# Interface replacements in a minibinder against L-rhamnose mutarotase

The target was L-rhamnose mutarotase from Prevotellaceae.

Target sequence: MENLQEGYPVAHFSGKTKRYCQTLDLRDEPELIVAYKQLHSKEGIWQETLDAIHAAGVLEMEIYLLGTRLFMIVEMPANLDWDAAMQKMGQMPKQKEWEALTAQYQKADPNAGSAEKWQLMERIFHLYK

Starting binder sequence: SAAVEARRALLINIMIKVMQKGAPMSKKESKRLLKDVKKLGTKKMLKVAKKLIKAGKKGDKDKMFKIGSKLEDKQLQILLALIALARQ

In silico complex, binder last:
């Protein structure tokens, strides 16, 4: 088990970048939460999904968990359009299957329609200057 | 490697816990699982699912583990997700 107080190494990218932060809730089932984490481990993640993220032009993607709440950070080149990147990623091989797989662990209402499960978050502070 | 085998064992045990949570899978849950595995999985996954349901009715977790250990990693991931769906 990692020591959270040590933090996680971060990569630096040349050129201007931008960051998106999103949140999503998992089903409140302990076994499914553990399985979801294993699905995103180095051993569990599909190579097709890694390839899709890179093909979209995404520079870094991290997912954090507290209880049942996920927090995802996506970093990309400043001039890359978010909607275009996400559309490209979703059209890559096996990504519909990956989304269907991960959806089984996530909180969902069958009658909620097509609402976005990952919600973009507002930045309320950054270290100015 | 030892880390890979430890992760596989963890996933198999999670699958067993989900299949047995509260009670073994009901007839309705089992029929849904098998229908979904026929549609989305492989022939091997279907055979494994049937054996898991049978062993689960007897509560034989050691046998369920041996049966589940025959799956490749992606098959295990998919089967676990379909079990979770069937028990939703």
């Amino acid at each position: 088990m990692e020591n959270l107080q040590e933090g996680y190494p971060v990569a630096h990218f040349s050129g201007k970048t931008k960051r998106y932060c999103q949140t999503l809730d998992l089903r409140d089932e302990p076994e499914l939460i553990v399985a979801y984490k294993q699905l995103h481990s180095k051993e569990g993640i599909w190579q097709e999904t890694l390839d899709a993220i890179h093909a979209a032009g995404v520079l870094e993607m991290e997912i954090y968990l507290l209880g049942t709440r996920l927090f995802m950070i996506v970093e990309m080149p400043a001039n890359l359009d978010w909607d275009a990147a996400m559309q490209k990623m979703g059209q890559m091989p096996k990504q519909k299957e990956w989304e269907a797989l991960t959806a089984q662990y996530q909180k969902a209402d069958p009658n909620a329609g097509s609402a976005e499960k990952w919600q973009l978050m507002e930045r309320i502070f950054h270290l100015y200057k | 490697s030892a880390a890979v085998e430890a992760r596989r064992a963890l996933l198999i045990n999670i699958m067993i816990k989900v299949m047995q949570k509260g009670a073994p899978m009901s007839k309705k849950e089992s029929k849904r699982l098998l229908k979904d595995v026929k549609k989305l999985g492989t022939k091997k996954m279907l055979k494994v699912a049937k054996k898991l349901i049978k062993a689960g009715k007897k509560g034989d977790k050691d046998k369920m583990f041996k049966i589940g250990s025959k799956l490749e990693d992606k098959q295990l991931q998919i089967l676990l997700a379909l079990i979770a769906l069937a028990r939703q």

All structures and binding outcomes described here were predicted computationally, and none was measured.

## Q77->F

In the starting binder, the first reference, Q77 on helix 5 lay against target L39 and hydrogen-bonded to W46 and the G44 backbone. Phenylalanine was predicted to be deleterious. The mutant could not be placed reliably on the target, probably because a bulky ring cannot reproduce the hydrogen bonds of an amide.

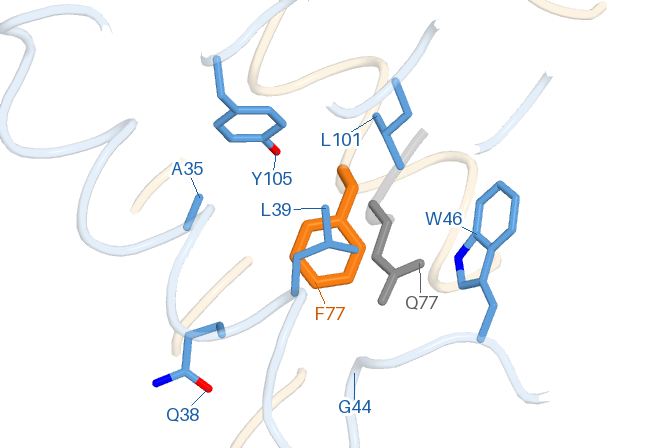
Binder Q77->F among target residues including L39, G44 and W46, with the old side chain gray, the new one orange and target residues blue. In every panel, a dashed line is a polar contact in that particular model; the text follows the consensus of the predictions, so the two can differ.

## A81->Y

Binder A81, also on helix 5, rested against target Q104 and Y105. With tyrosine, predicted binding was reduced. No dependable binding geometry emerged, suggesting that this position had too little room for an aromatic ring.

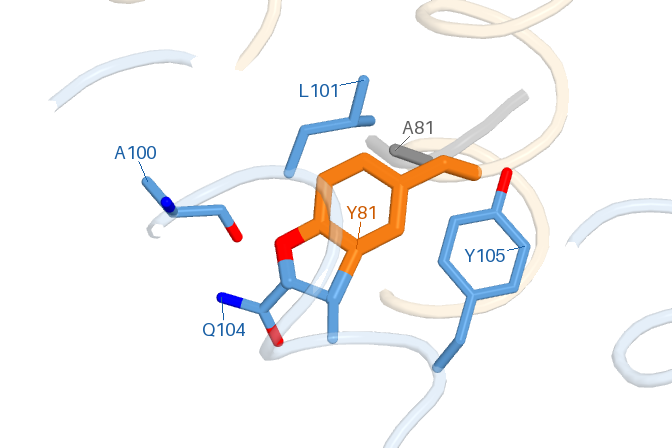
Binder A81->Y with target A100, L101, Q104 and Y105.

## L10->D + L11->V

Both leucines, on binder helix 1, contacted target Q38. Replacing them weakened the modelled interaction and left the binder's placement uncertain. The added charge and the loss of nonpolar surface were plausible causes, but the two replacements were not separated.

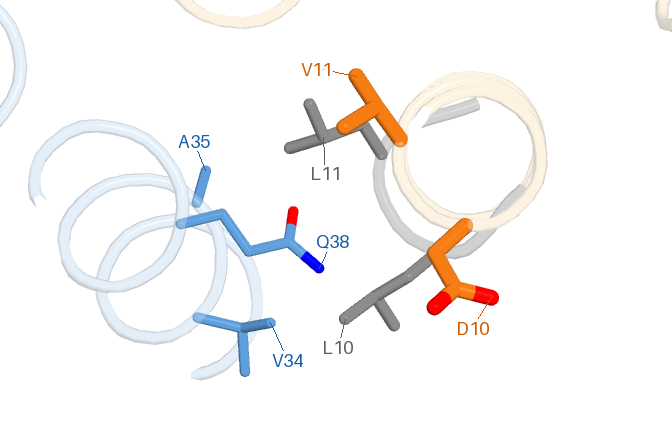
Binder L10->D + L11->V with target V34, A35 and Q38.

## L10->D + I14->V

Binder L10 touched target Q38, while I14, one turn along, met target E31, V34 and A35. This pair was predicted to diminish binding, so the starting design remained the reference. Again, no reliable complex was obtained. Aspartate at position 10 was common to this mutant and the previous one, which made it a suspect, although shortening I14 may also have mattered.

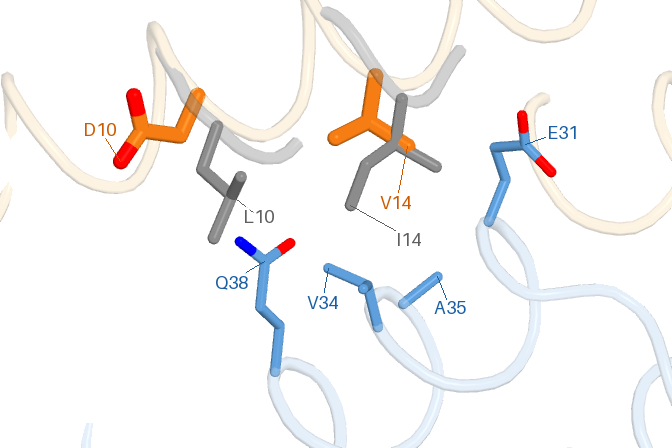
Binder L10->D + I14->V with target E31, V34, A35 and Q38.

## R7->S

R7, on binder helix 1, lay against target E43. Serine greatly improved predicted binding, and this mutant became the reference. S7 kept the E43 contact and hydrogen-bonded to target Q38. Binder Q77 also gained a hydrogen bond to Q38, while binder L10 lost its contact there. The small side chain probably left room for the two helices to settle around Q38.

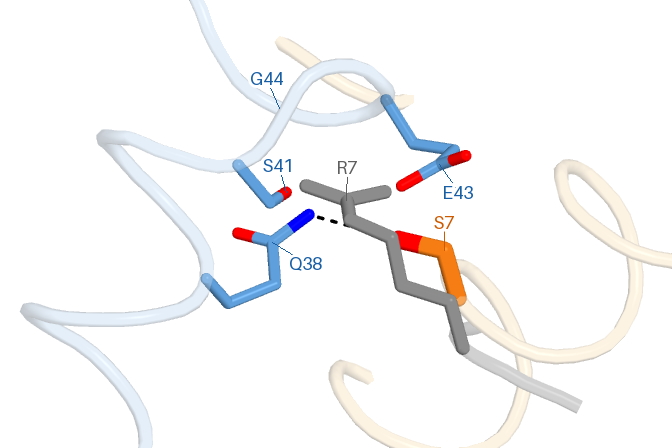
Binder R7->S with target Q38, S41, E43 and G44.

## S7->Q + S30->T

Binder S7 engaged target Q38 and E43, whereas S30, on helix 2, had no consistent partner on the target. The modelled interaction became much weaker, and both serines were retained. Q7 still touched E43 but lacked the hydrogen bond to Q38, and T30 stayed out of contact. Position 7 was the likelier cause, consistent with the longer arginine also faring worse than serine.

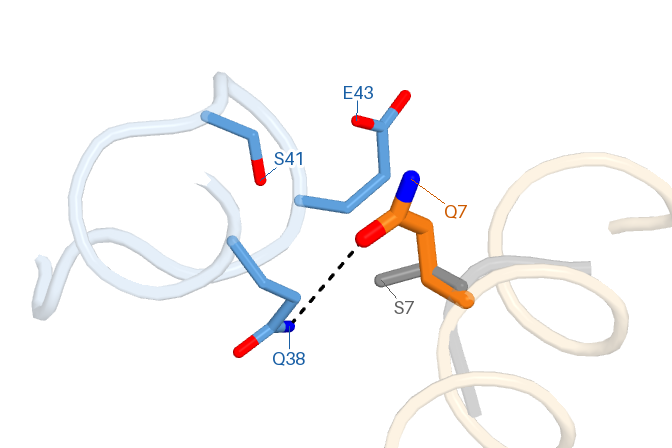
Binder S7->Q with target Q38, S41 and E43.

## K74->R + A84->I

On binder helix 5, K74 leaned on target W46 and formed a salt bridge with E48, while A84 touched target L32. Together, the replacements were predicted to be beneficial, and both were carried forward. R74 preserved the lysine's contacts. I84 reached target Q104 and Y105 as well as L32, although binder A81 lost contact with Y105. Fuller packing by isoleucine was a reasonable explanation, but a contribution from arginine could not be excluded.

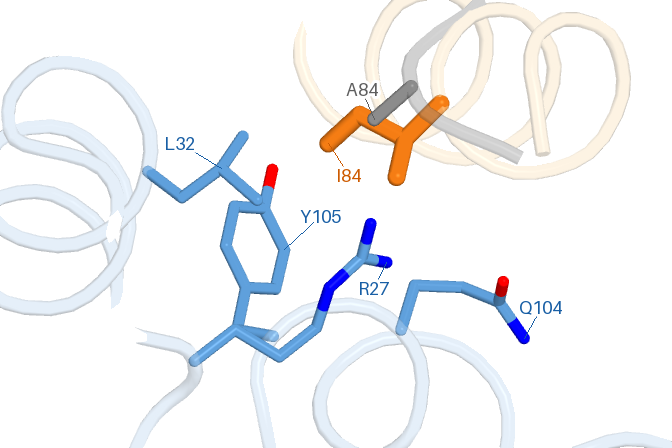
Binder A84->I with target R27, L32, Q104 and Y105.

## D73->L + L85->K

Binder D73 only grazed target E43, and L85, farther along helix 5, contacted target Q104. The combination was predicted to boost binding and became the reference. L73 packed against E43, and K85 maintained the Q104 contact. Binder L11 and I78 gained contacts with target A35 and W46, respectively, while binder S7 left E43 and traded its hydrogen bond to Q38 for simple packing. Exchanging a carboxylate near E43 for a nonpolar group may have helped, although neither replacement was tested alone.

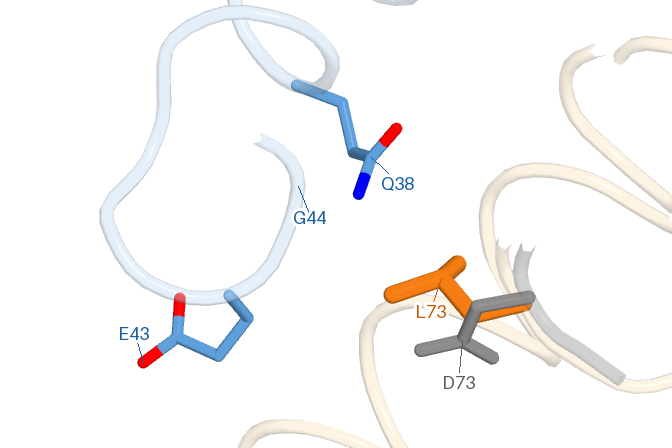
Binder D73->L with target Q38, E43 and G44.

## L10->I + M15->I

In this reference, L10 on binder helix 1 rested on target V34, and binder M15 made no persistent target contact. Predicted binding was essentially unchanged by the two isoleucines, which were not adopted. I10 only brushed V34 and I15 remained unengaged, implying that close packing at position 10 was dispensable.

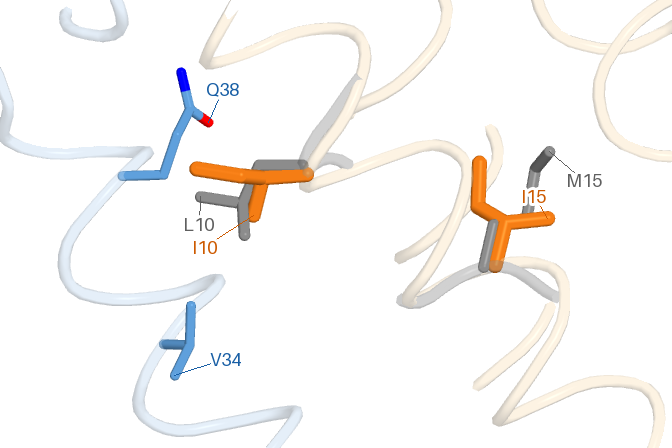
Binder L10->I + M15->I with target V34 and Q38.

## L73->R

Binder L73 sat against target E43. Arginine reduced predicted binding, so leucine was kept. R73 maintained the contact and added a hydrogen bond to the E43 backbone. Binder S7 returned to hydrogen bonding with target Q38, but binder L11 lost target A35. The extra polar contacts apparently did not compensate for poorer packing along helix 1, even with a positive charge beside a glutamate.

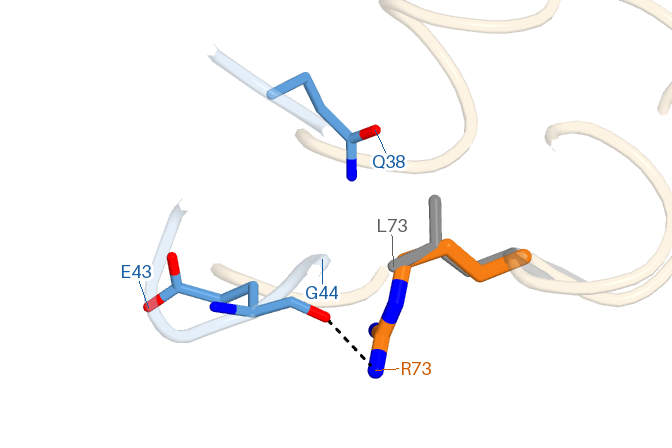
Binder L73->R with target Q38, E43 and G44.

## A3->S + K61->V

Binder A3, early in helix 1, made marginal contact with target E43, and K61 on helix 4 had no regular target partner. The pair was predicted to be neutral and was not carried forward. S3 touched and hydrogen-bonded to E43, while V61 found no partner. A bond at the interface edge may offer little advantage over bonding to water.

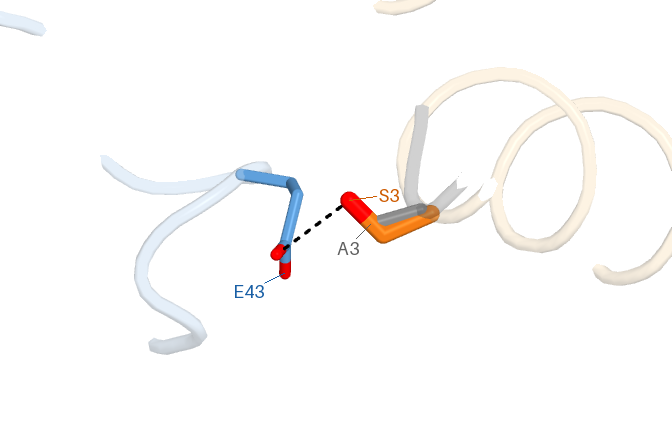
Binder A3->S with target E43.

## I84->N

Binder I84 was nestled among target L32, Q104 and Y105. With asparagine the modelled interaction got weaker, and the reference stood. N84 retained L32 and hydrogen-bonded to the Q104 backbone, but no longer packed against Q104 or Y105. This single replacement suggested that nonpolar bulk was worth more here than a polar bond.

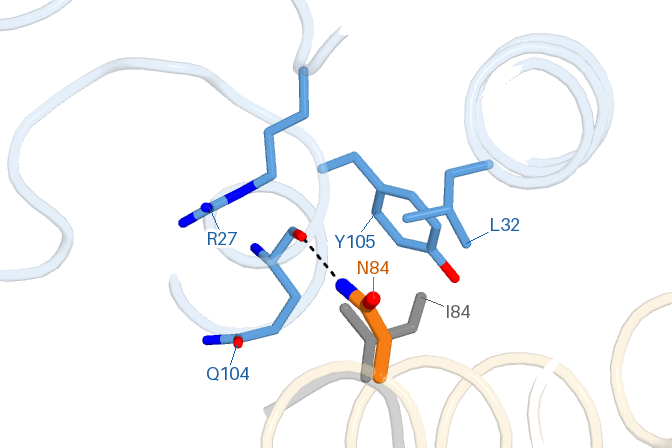
Binder I84->N with target R27, L32, Q104 and Y105.

## I14->K + L73->I

Binder I14 covered target E31, V34 and A35, and L73 contacted target E43. This mutant was predicted to be strongly deleterious and was set aside. K14 kept E31 and V34, but both it and binder L11 lost A35. I73 only skimmed target Q38, E43 and G44. A charge on a partly nonpolar patch and a beta-branched side chain with less reach could each have loosened the fit.

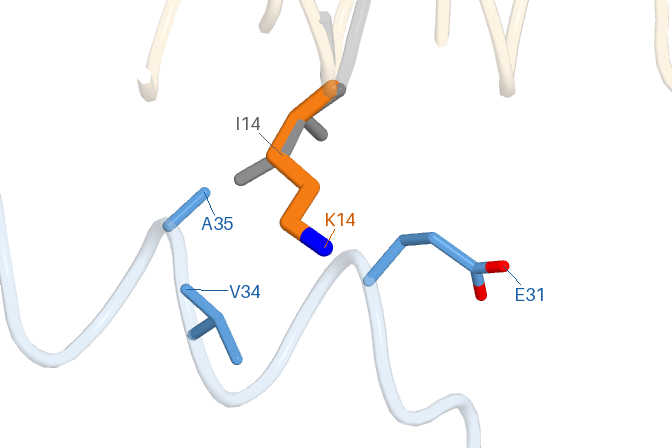
Binder I14->K with target E31, V34 and A35.

## K85->A

K85, near the end of binder helix 5, touched target Q104. Alanine left predicted binding about the same, and lysine stayed in the reference. A85 still contacted Q104, so neither length nor charge appeared necessary. This hinted, without proving it, that D73->L had mattered more than L85->K.

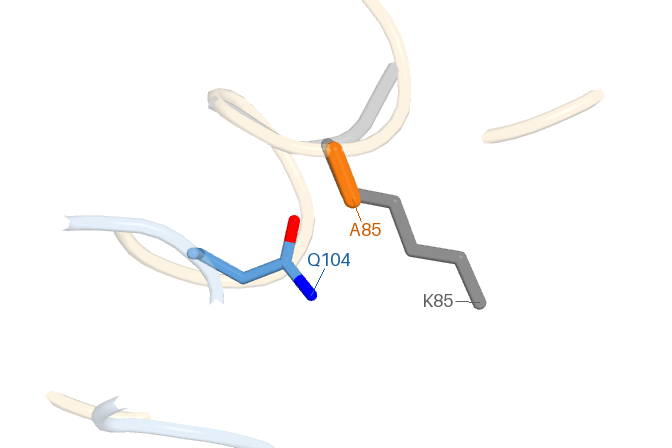
Binder K85->A with target Q104.

## K17->D

Binder K17, on helix 1, had touched target E31 in the starting design but lacked a stable contact in the reference. Aspartate was predicted to be neutral and was not kept. D17 lay near the similarly charged E31, where water may have screened the repulsion.

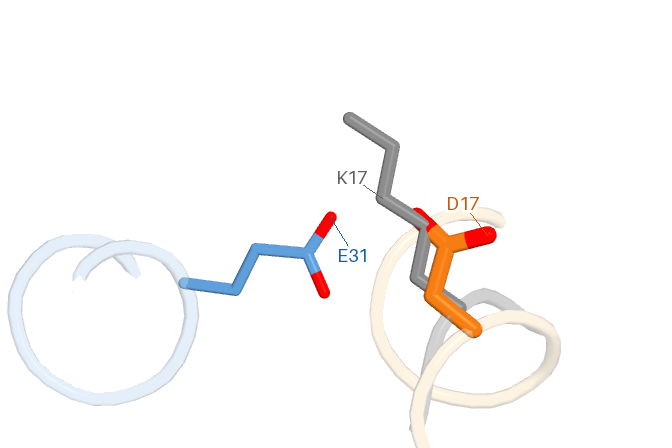
Binder K17->D with target E31.

## V4->H + I84->Y

V4, on binder helix 1, scarcely reached target E43, while I84 contacted target L32, Q104 and Y105. Predicted binding was reduced, and neither replacement was retained. H4 remained peripheral. Y84 kept L32 but exchanged Q104 and Y105 for target R27 and E29, hydrogen-bonding to the latter. Binder K21 lost its salt bridge with E29, and binder L11 lost target A35. Tyrosine may have been too large for the isoleucine's site, though its effect was not isolated.

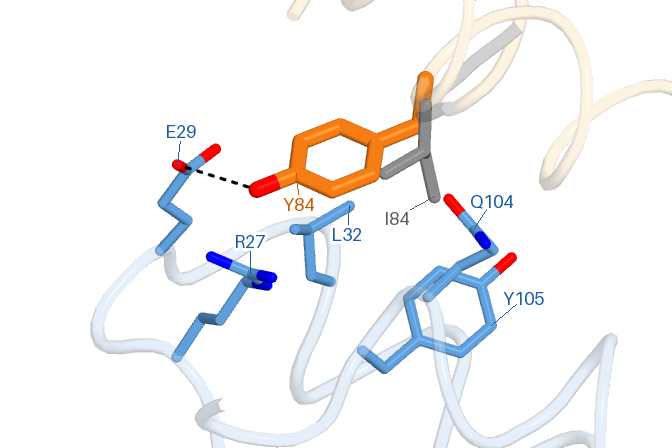
Binder I84->Y with target R27, E29, L32, Q104 and Y105.

## R7->S + D73->L + K74->R + A84->I + L85->K

The best design carried these five replacements, and its predicted binding was greatly improved over the start.

Final binder sequence: SAAVEASRALLINIMIKVMQKGAPMSKKESKRLLKDVKKLGTKKMLKVAKKLIKAGKKGDKDKMFKIGSKLELRQLQILLALIIKARQ

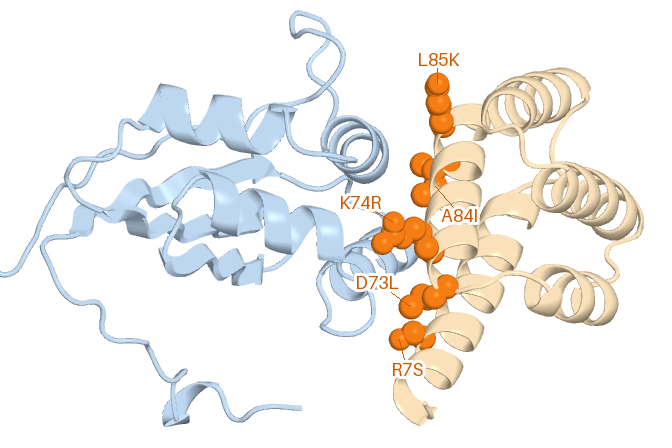
The final complex, with the target pale blue, the binder pale orange and side chains that differ from the start as orange spheres.

The predictions favored an interface carried by binder helices 1 and 5. On helix 1, they favored a small serine at position 7 beside target Q38, with aliphatic L11 and I14 over the surface around target V34 and A35. In the following loop, binder K21 paired with target E29.

On helix 5, the preferred pattern was leucine at 73 against target E43, a basic residue at 74 beside target W46 and E48, and glutamine at 77 bonding to target Q38, G44 and W46. It continued with I78 on target W46, a small residue at 81, and isoleucine at 84 among target L32, Q104 and Y105. Binder positions 3, 15, 17, 61 and 85 tolerated the replacements tried.

The predictions disfavored aromatic rings at binder positions 77 and 81, arginine at 7 or 73, and asparagine at 84. Paired replacements also cast doubt on glutamine at 7, aspartate at 10, lysine at 14, isoleucine at 73 and tyrosine at 84. Extra hydrogen bonds alone did not ensure stronger predicted binding, particularly when they displaced nonpolar packing.